# Varying a nanobody against a lipocalin-domain protein

The target was a lipocalin/cytosolic fatty-acid binding domain-containing protein, or possibly one domain of it. The site spanned several β-strands, the neighbouring loops and a helical stretch near the C-terminus.

Target sequence: MTSTEMKAVKGLDLERYMGRWYEIASFPSRFQPKDGVDTRATYTLNPDGTVHVLNETWNGGKRGFIQGSAYKADPKSDEAKLKVKFFVPPFLPVIPVTGDYWVLYIDPEYQHAVIGQPSRSYLWILSRTAHMEEETYKQLVEKAVEEGYDVSKLHKTPQSDTPPESNTAPDDTKGVWWLKSIFGK

Starting nanobody (VHH): QVQLQQSGGGLVQAGGSLRLSCAASGRTFSILAMGWFRQAPGKEREFVGGILFIMGPTTYADSVRGRFTISRDDAKATVYLQMNSLKPEDTAVYYCATSNWITDDSDADDLAIWGQGTQVTVSS

The predicted pose of the binder on its target:
Amino acid sequence: MTSTEMKAVKGLDLERYMGRWYEIASFPSRFQPKDGVDTRATYTLNPDGTVHVLNETWNGGKRGFIQGSAYKADPKSDEAKLKVKFFVPPFLPVIPVTGDYWVLYIDPEYQHAVIGQPSRSYLWILSRTAHMEEETYKQLVEKAVEEGYDVSKLHKTPQSDTPPESNTAPDDTKGVWWLKSIFGK
Amino acid sequence: QVQLQQSGGGLVQAGGSLRLSCAASGRTFSILAMGWFRQAPGKEREFVGGILFIMGPTTYADSVRGRFTISRDDAKATVYLQMNSLKPEDTAVYYCATSNWITDDSDADDLAIWGQGTQVTVSS
């Protein structure tokens, strides 16, 4: 068979996958903070089986963040192929901008992950810790190459020795948390 | 701060195509997303489609899905709206807008910057 079809891992234990993941590397963009540091994601399982997504980055000491909701693209499949809805102010209070989130690799201890999507326009190397040993990094990059990525575009994300502690999101279950932040909360 | 410059509108016959451009300058690294809106005469402004730069998803209003496509050129800090199979109902002024990263001290007015608008006219 050809190597052009991207394969997601099967049998991902979603509960074990929850928690914080630090971005070790990703594809850069002129539309993303170049001096963004300590970029990370926090995933929390909701009572309805969906996943609350909090993405954070720091630029010039200021925390920037976005929230979303993730769910299995096909509930009957055991493939780790998720859809992520993001809520993007101020276009509307709730604009569901949905993206693909495919877990391409997860180690047996759930400490390191490679995330991509079918277009191969986006790639993330994630870790439970803010720093990754070079040998482990090379192994994860090889996983991306096996899935057809051009990894020459990867840039390592700066991570502080002591990452910021606060990750409190506004109290909101449907992704309109920014309204409270903007209108006096 | 960010400035947006739009281009690419005009007059086109039904069934034709146009590509709109929205070029960002200034602090483009603060942009989280860009969207397209349109306002026809006598109607309210409506969402057309948008792109989120983190993870890269796009979304479209039902009335344009399958006909319009958003793309980006990161080197030029530019987002495009490719409009195919145009109909007279697509006649409107088209606006691009940004959404900036939310910070703990953001105001509503700090979150969006709008382009100047570009006329698109589709004749039958």
């Amino acid at each position: 068979m050809t190597s052009t079809e991207m394969k997601a891992v099967k049998g991902l234990d979603l509960e074990r996958y929850m928690g914080r993941w630090y971005e070790i590397a990703s594809f850069p963009s002129r539309f993303q903070p170049k001096d963004g540091v300590d970029t990370r994601a926090t995933y929390t399982l909701n009572p309805d089986g969906t996943v609350h997504v909090l993405n954070e980055t720091w630029n010039g000491g200021k925390r920037g963040f976005i929230q979303g909701s993730a769910y299995k693209a096909d509930p009957k499949s055991d493939e780790a192929k998720l859809k992520v809805k993001f809520f993007v102010p101020p276009f509307l209070p709730v604009i569901p901008v949905t993206g693909d989130y495919w877990v391409l690799y997860i180690d047996p201890e759930y400490q390191h992950a490679v995330i991509g999507q079918p277009s191969r326009s986006y790639l993330w190397i994630l870790s439970r810790t803010a720093h990754m040993e070079e040998e482990t990094y090379k192994q994860l990059v090889e996983k991306a190459v096996e899935e057809g990525y051009d990894v020459s575009k990867l840039h390592k994300t700066p991570q502080s020795d002591t990452p910021p502690e606060s990750n409190t999101a506004p109290d909101d279950t449907k992704g309109v948390w920014w309204l409270k932040s903007i209108f006096g909360k | 701060q960010v400035q947006l410059q739009q281009s690419g509108g005009g007059l086109v016959q039904a069934g034709g195509s146009l590509r709109l451009s929205c070029a960002a300058s200034g602090r483009t690294f603060s942009i989280l997303a860009m969207g397209w809106f349109r306002q026809a005469p006598g109607k309210e402004r409506e969402f057309v489609g948008g792109i989120l730069f983190i993870m890269g998803p796009t979304t479209y209003a039902d009335s344009v899905r399958g006909r319009f496509t958003i793309s980006r050129d990161d080197a030029k800090a530019t987002v495009y709206l490719q409009m195919n199979s145009l109909k007279p109902e697509d006649t409107a002024v088209y606006y691009c807008a940004t959404s900036n990263w939310i910070t703990d001290d953001s105001d509503a007015d700090d979150l969006a910057i709008w382009g100047q608008g570009t006329q698109v006219t589709v004749s039958s």

All structures and binding effects came from computational prediction, and none was measured. Numbering runs sequentially along each chain, without an antibody numbering scheme. Every substitution was made in the binder, on the current lead, which at first was the starting nanobody.

## G35→S, L52→P and G56→D

Once these substitutions were made, the binder was predicted to grip the target more loosely. L52 in CDR2 had rested against target F86 and V97, while G35 and G56 only grazed target F91 and Y122, respectively. The variant could not be placed reliably, leaving the cause unclear, although proline may have strained CDR2. The starting nanobody remained the lead.

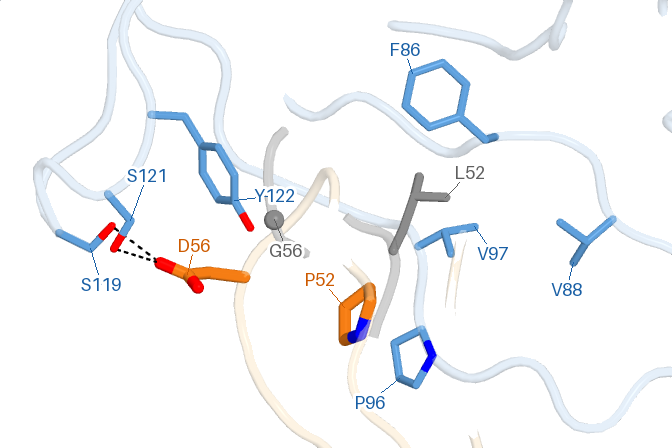
G56→D and L52→P near target F86, V97 and Y122, with old side chains gray, new ones orange and target residues blue. These views use one predicted model apiece and draw its polar contacts as dashes; the text follows the consensus of the predictions, so the two can differ.

## M55→I, S99→A and D104→S

The model indicated greatly impaired binding for this set. M55 in CDR2 had nestled among target V84, F86, Y101 and W124. In CDR3, S99 had hydrogen-bonded to the backbone of target P89, and D104 had formed a salt bridge with target R63. Reshaping a hydrophobic contact while removing polar partners was plausibly costly, but no dependable pose emerged to show how. The set was discarded.

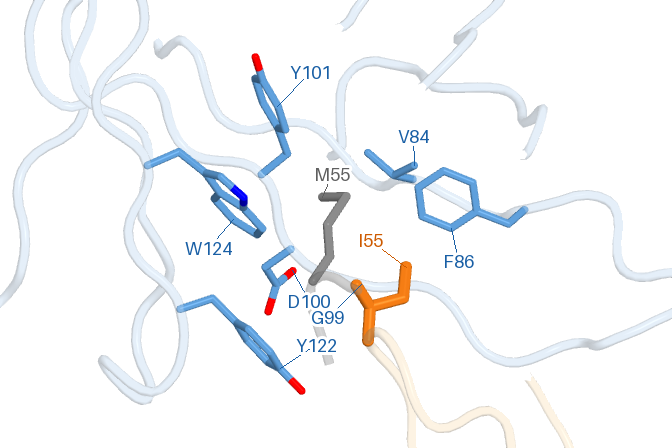
M55→I beside target V84, F86, Y101 and W124.

## P57→N and A97→Y

The predicted verdict for this pair was improved binding. P57 in CDR2 had lain against target V97, T98 and G99. Asparagine kept the T98 and G99 contacts and, with an amide that proline lacks, hydrogen-bonded to target D100 and its backbone.

A97 in CDR3 had scarcely reached target F91, whereas tyrosine lay against target P93 and I95 and hydrogen-bonded to the P93 backbone. Binder F37 moved from target F91 to P93, and binder S99 lost its bond to target P89. Either substitution could have driven the gain, and both entered the lead.

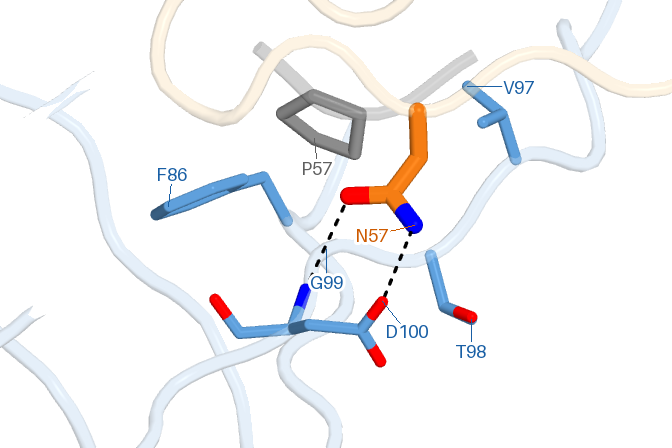
P57→N beside target V97, T98, G99 and D100.

## L32→W and F53→P

Within CDR1 and CDR2, this pair strongly disfavored predicted binding. L32 had contacted target I66 and F86. F53 had leaned on target F31, with its backbone hydrogen-bonded to target Y122. Tryptophan may have crowded the interface, or proline distorted the loop, but the pose was too uncertain to tell. Neither was kept.

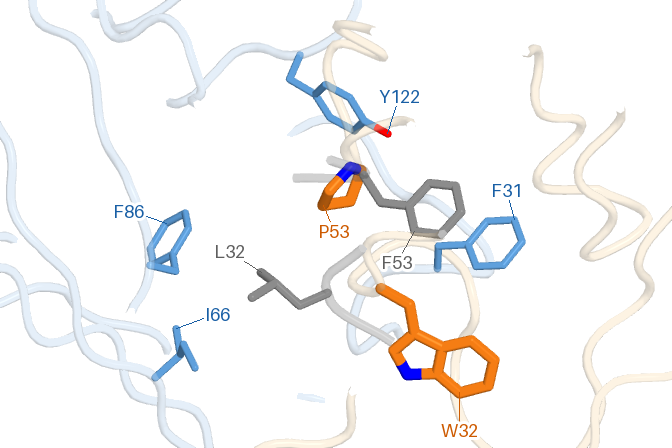
F53→P and L32→W, laid onto the earlier design's pose, near target F31, I66, F86 and Y122.

## F53→Y, G56→F and Y97→W

This combination merited a look because it sharply impaired modelled binding. Y53 still touched target F31 but lost the backbone bond to Y122, while F56 gained contact with target S121 and Y122. W97 met target V88 and I95 but gave up both the packing and the hydrogen bond at P93. The added aromatic surface apparently did not offset these losses, and the lead stood.

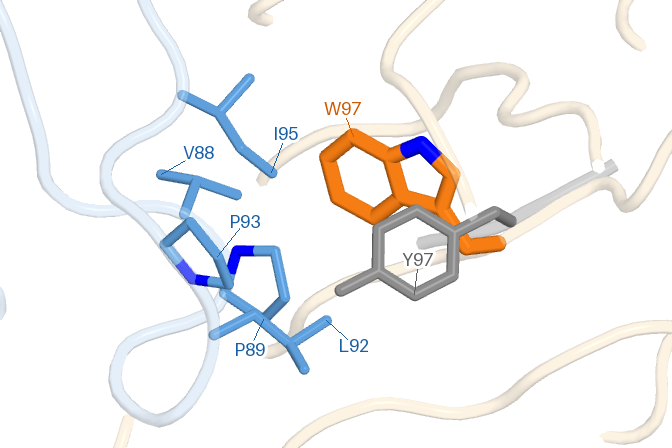
Y97→W among target V88, P89, L92, P93 and I95.

## F29→S and Y97→A

With these substitutions, the binder was expected to hold the target far more loosely. Position 29 in CDR1 exchanged target N59 for P33, and A97 made no lasting contact. The pose shifted, separating binder F37 from target P93 and binder F47 from target P96. This suggested that Y97 had steadied the interface, although F29→S may have contributed. Both were dropped.

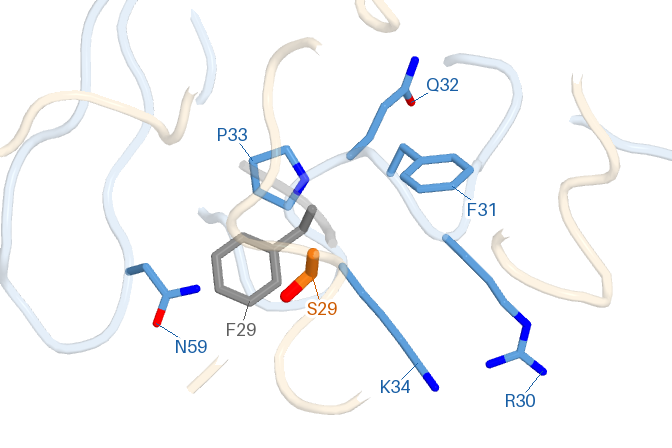
F29→S near target R30, Q32, P33 and N59.

## T58→F

Model output for T58→F pointed to impaired binding. The CDR2 threonine had only brushed target V97, and phenylalanine found no stable partner. Binder N57 even gained a hydrogen bond to the target T98 backbone, so the contacts did not explain the decline. T58 was retained.

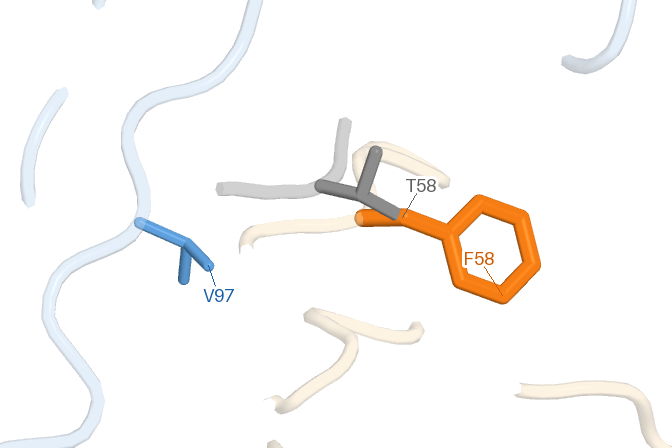
T58→F beside target V97.

## G35→S and Y97→S

The computed verdict was much worse binding. S35 gained contact with target F91, but S97 merely skimmed target P90. Binder framework residues F37 and W114 both lost target P93. Serine's hydroxyl apparently could not substitute for one carried on a long aromatic side chain, though the two changes were not separated. The lead was unchanged.

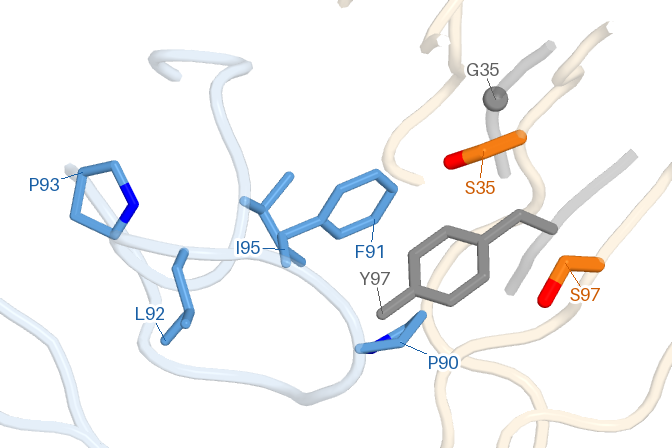
Y97→S and G35→S near target P90, F91, P93 and I95.

## F29→T and S106→G

These substitutions had a roughly neutral influence on predicted binding. T29 traded target N59 for Q32 and P33 and added a backbone-to-backbone hydrogen bond with target R30. In CDR3, G106 preserved the bond to target K185, which used the binder's backbone and needed no side chain. The variant was not adopted.

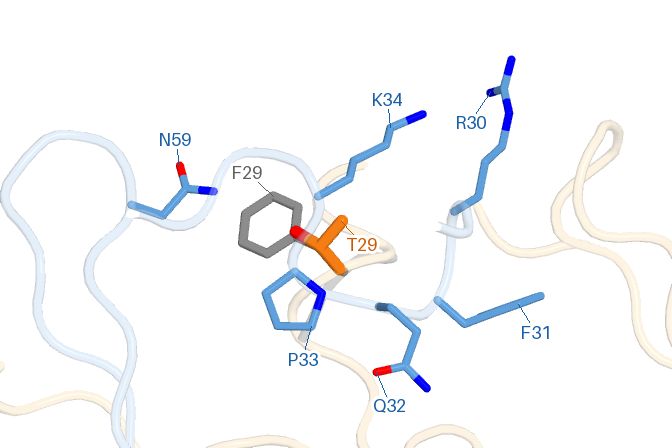
F29→T near target R30, Q32, P33 and N59.

## A112→F

A112→F was instructive because it severely impaired predicted binding on its own. The CDR3 alanine had sat against target L92, whereas phenylalanine only glanced off target V88 and V94. Binder F37 lost target P93, binder F47 lost target I95, and binder Y97 lost its hydrogen bond to P93. The ring probably disturbed the fit of this whole target loop, and alanine stayed.

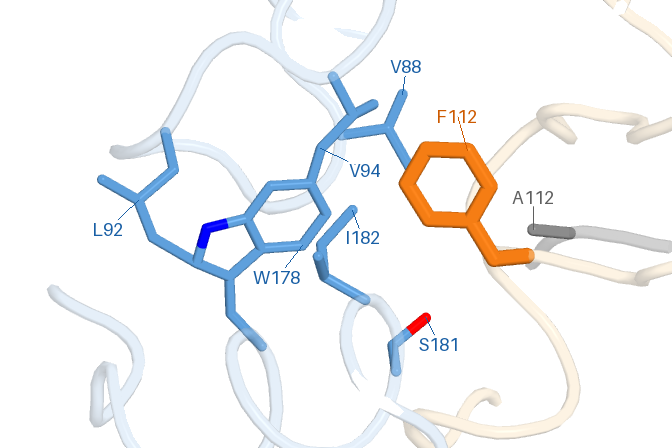
A112→F near target V88, L92 and V94.

## L52→F, F53→W and S106→D

Once this set was introduced, the predicted grip became far weaker. F52 kept target F86 and V97 and added T98 and G99, but binder I54 lost target F86 and binder M55 lost target Y101. W53 retained target F31 without the Y122 bond, and D106 lost target K185. Larger rings may have displaced their CDR2 neighbours, although no single substitution could be blamed. None was carried forward.

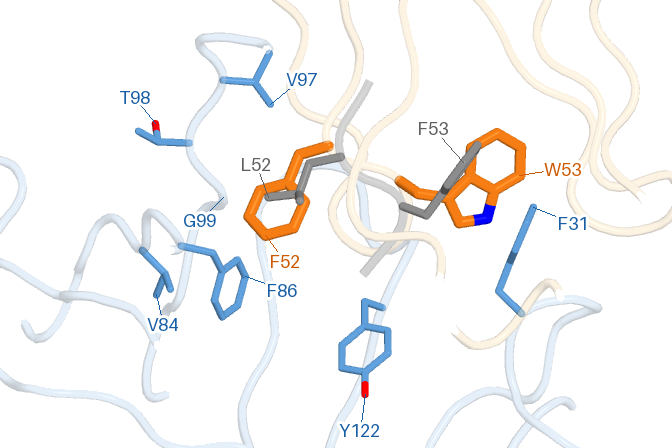
L52→F and F53→W near target F31, F86, V97 and Y122.

## F29→Y, T59→S and D104→E

The model returned improved binding for this combination. Y29 kept target N59 and added a backbone-to-backbone bond with target R30. S59 in CDR2 stayed against target V97 and replaced packing on P96 with a hydrogen bond to its backbone. E104 gave up the salt bridge with target R63 but kept their backbone pairing, added another bond to the R63 backbone, and reached target K62 and K185. The new hydrogen bonds may have acted together, and all three substitutions joined the lead.

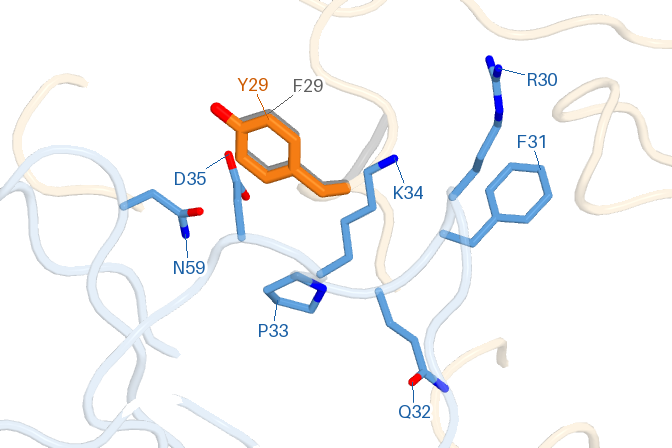
F29→Y near target R30, Q32, P33 and N59.

## L52→N

The modelled verdict on L52→N was worsened binding. Asparagine kept target V97 but lost F86. Binder L32 also lost target F86, and binder M55 lost target V84. A polar amide probably suited this hydrophobic cluster poorly, and leucine was kept.

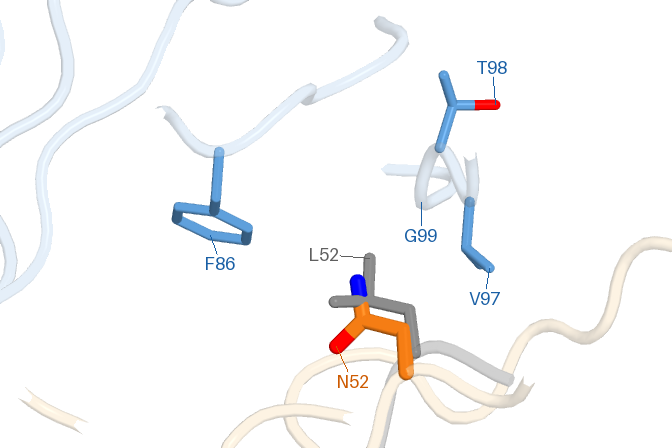
L52→N beside target F86 and V97.

## Y97→I

This lone substitution in CDR3 heavily disfavored predicted binding. Isoleucine made no persistent contact, losing tyrosine's packing on target P93 and I95 and its hydrogen bond. Hydrophobicity alone seemed insufficient, consistent with the earlier tryptophan, alanine and serine variants. Y97 remained.

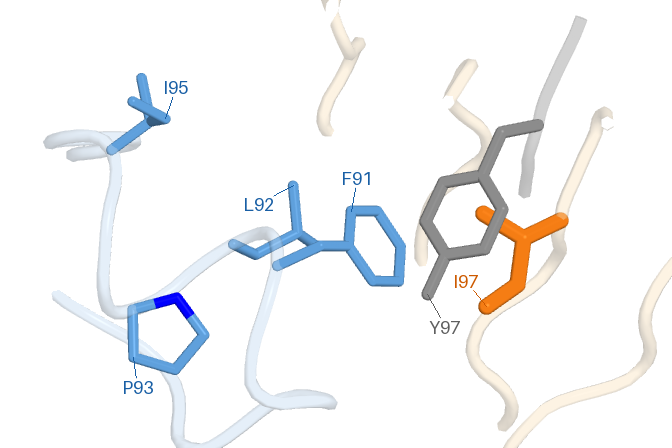
Y97→I near target L92, P93 and I95.

## F53→L

F53→L deserved attention because it improved predicted binding. Like phenylalanine, leucine rested on target F31 and kept the backbone bond to target Y122. These unchanged contacts did not explain the gain, though the smaller, flexible side chain may have fitted more easily. This variant became the lead.

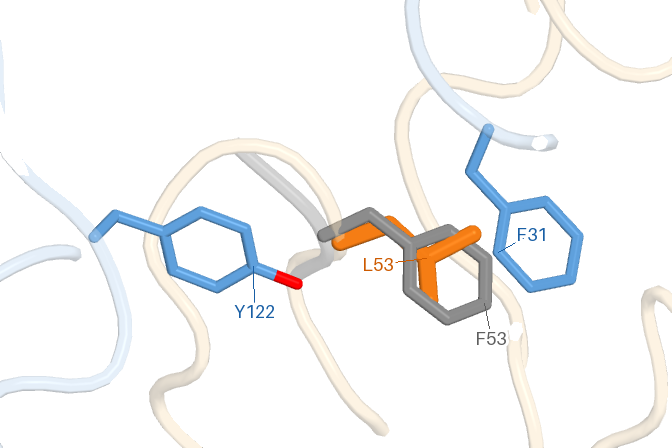
F53→L beside target F31 and Y122.

## The resulting design

The best design carried F29→Y, F53→L, P57→N, T59→S, A97→Y and D104→E. It was predicted to bind far better than the starting nanobody, with a confidently modelled interface.

Final sequence: QVQLQQSGGGLVQAGGSLRLSCAASGRTYSILAMGWFRQAPGKEREFVGGILLIMGNTSYADSVRGRFTISRDDAKATVYLQMNSLKPEDTAVYYCYTSNWITEDSDADDLAIWGQGTQVTVSS

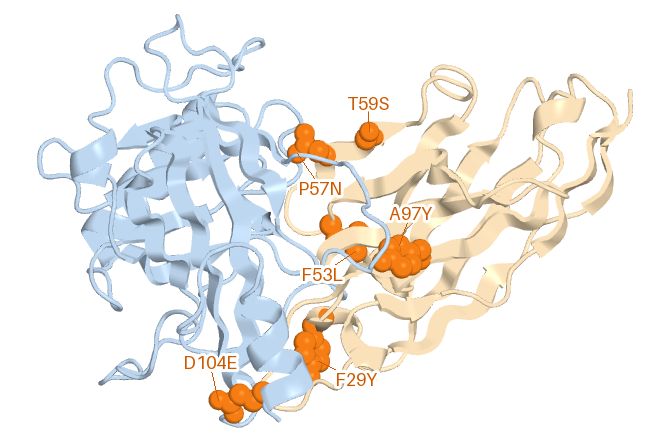
The final complex, with the target pale blue, the binder pale orange and side chains that differ from the start as orange spheres.

## What this target wants from a binder

The predictions favored tyrosine at binder position 97, offering a ring and a hydrogen bond to the target's P93–I95 loop, supported by binder F37, F47 and a small A112. They favored moderately sized hydrophobic side chains in CDR2: L52 and M55 around target F86, and L53 against target F31.

Polar contacts bordered these patches, with binder N57 at target D100, binder S59 at the target P96 backbone, and binder E104 and D105 at target R63 and K62. The first three arrived in combinations and the last was never varied, so their individual value remained uncertain.

The predictions argued against replacing Y97, putting asparagine at binder position 52, or placing phenylalanine at 58 or 112. Prolines or larger rings at 52 and 53 also fared badly, although they were only tried alongside other substitutions.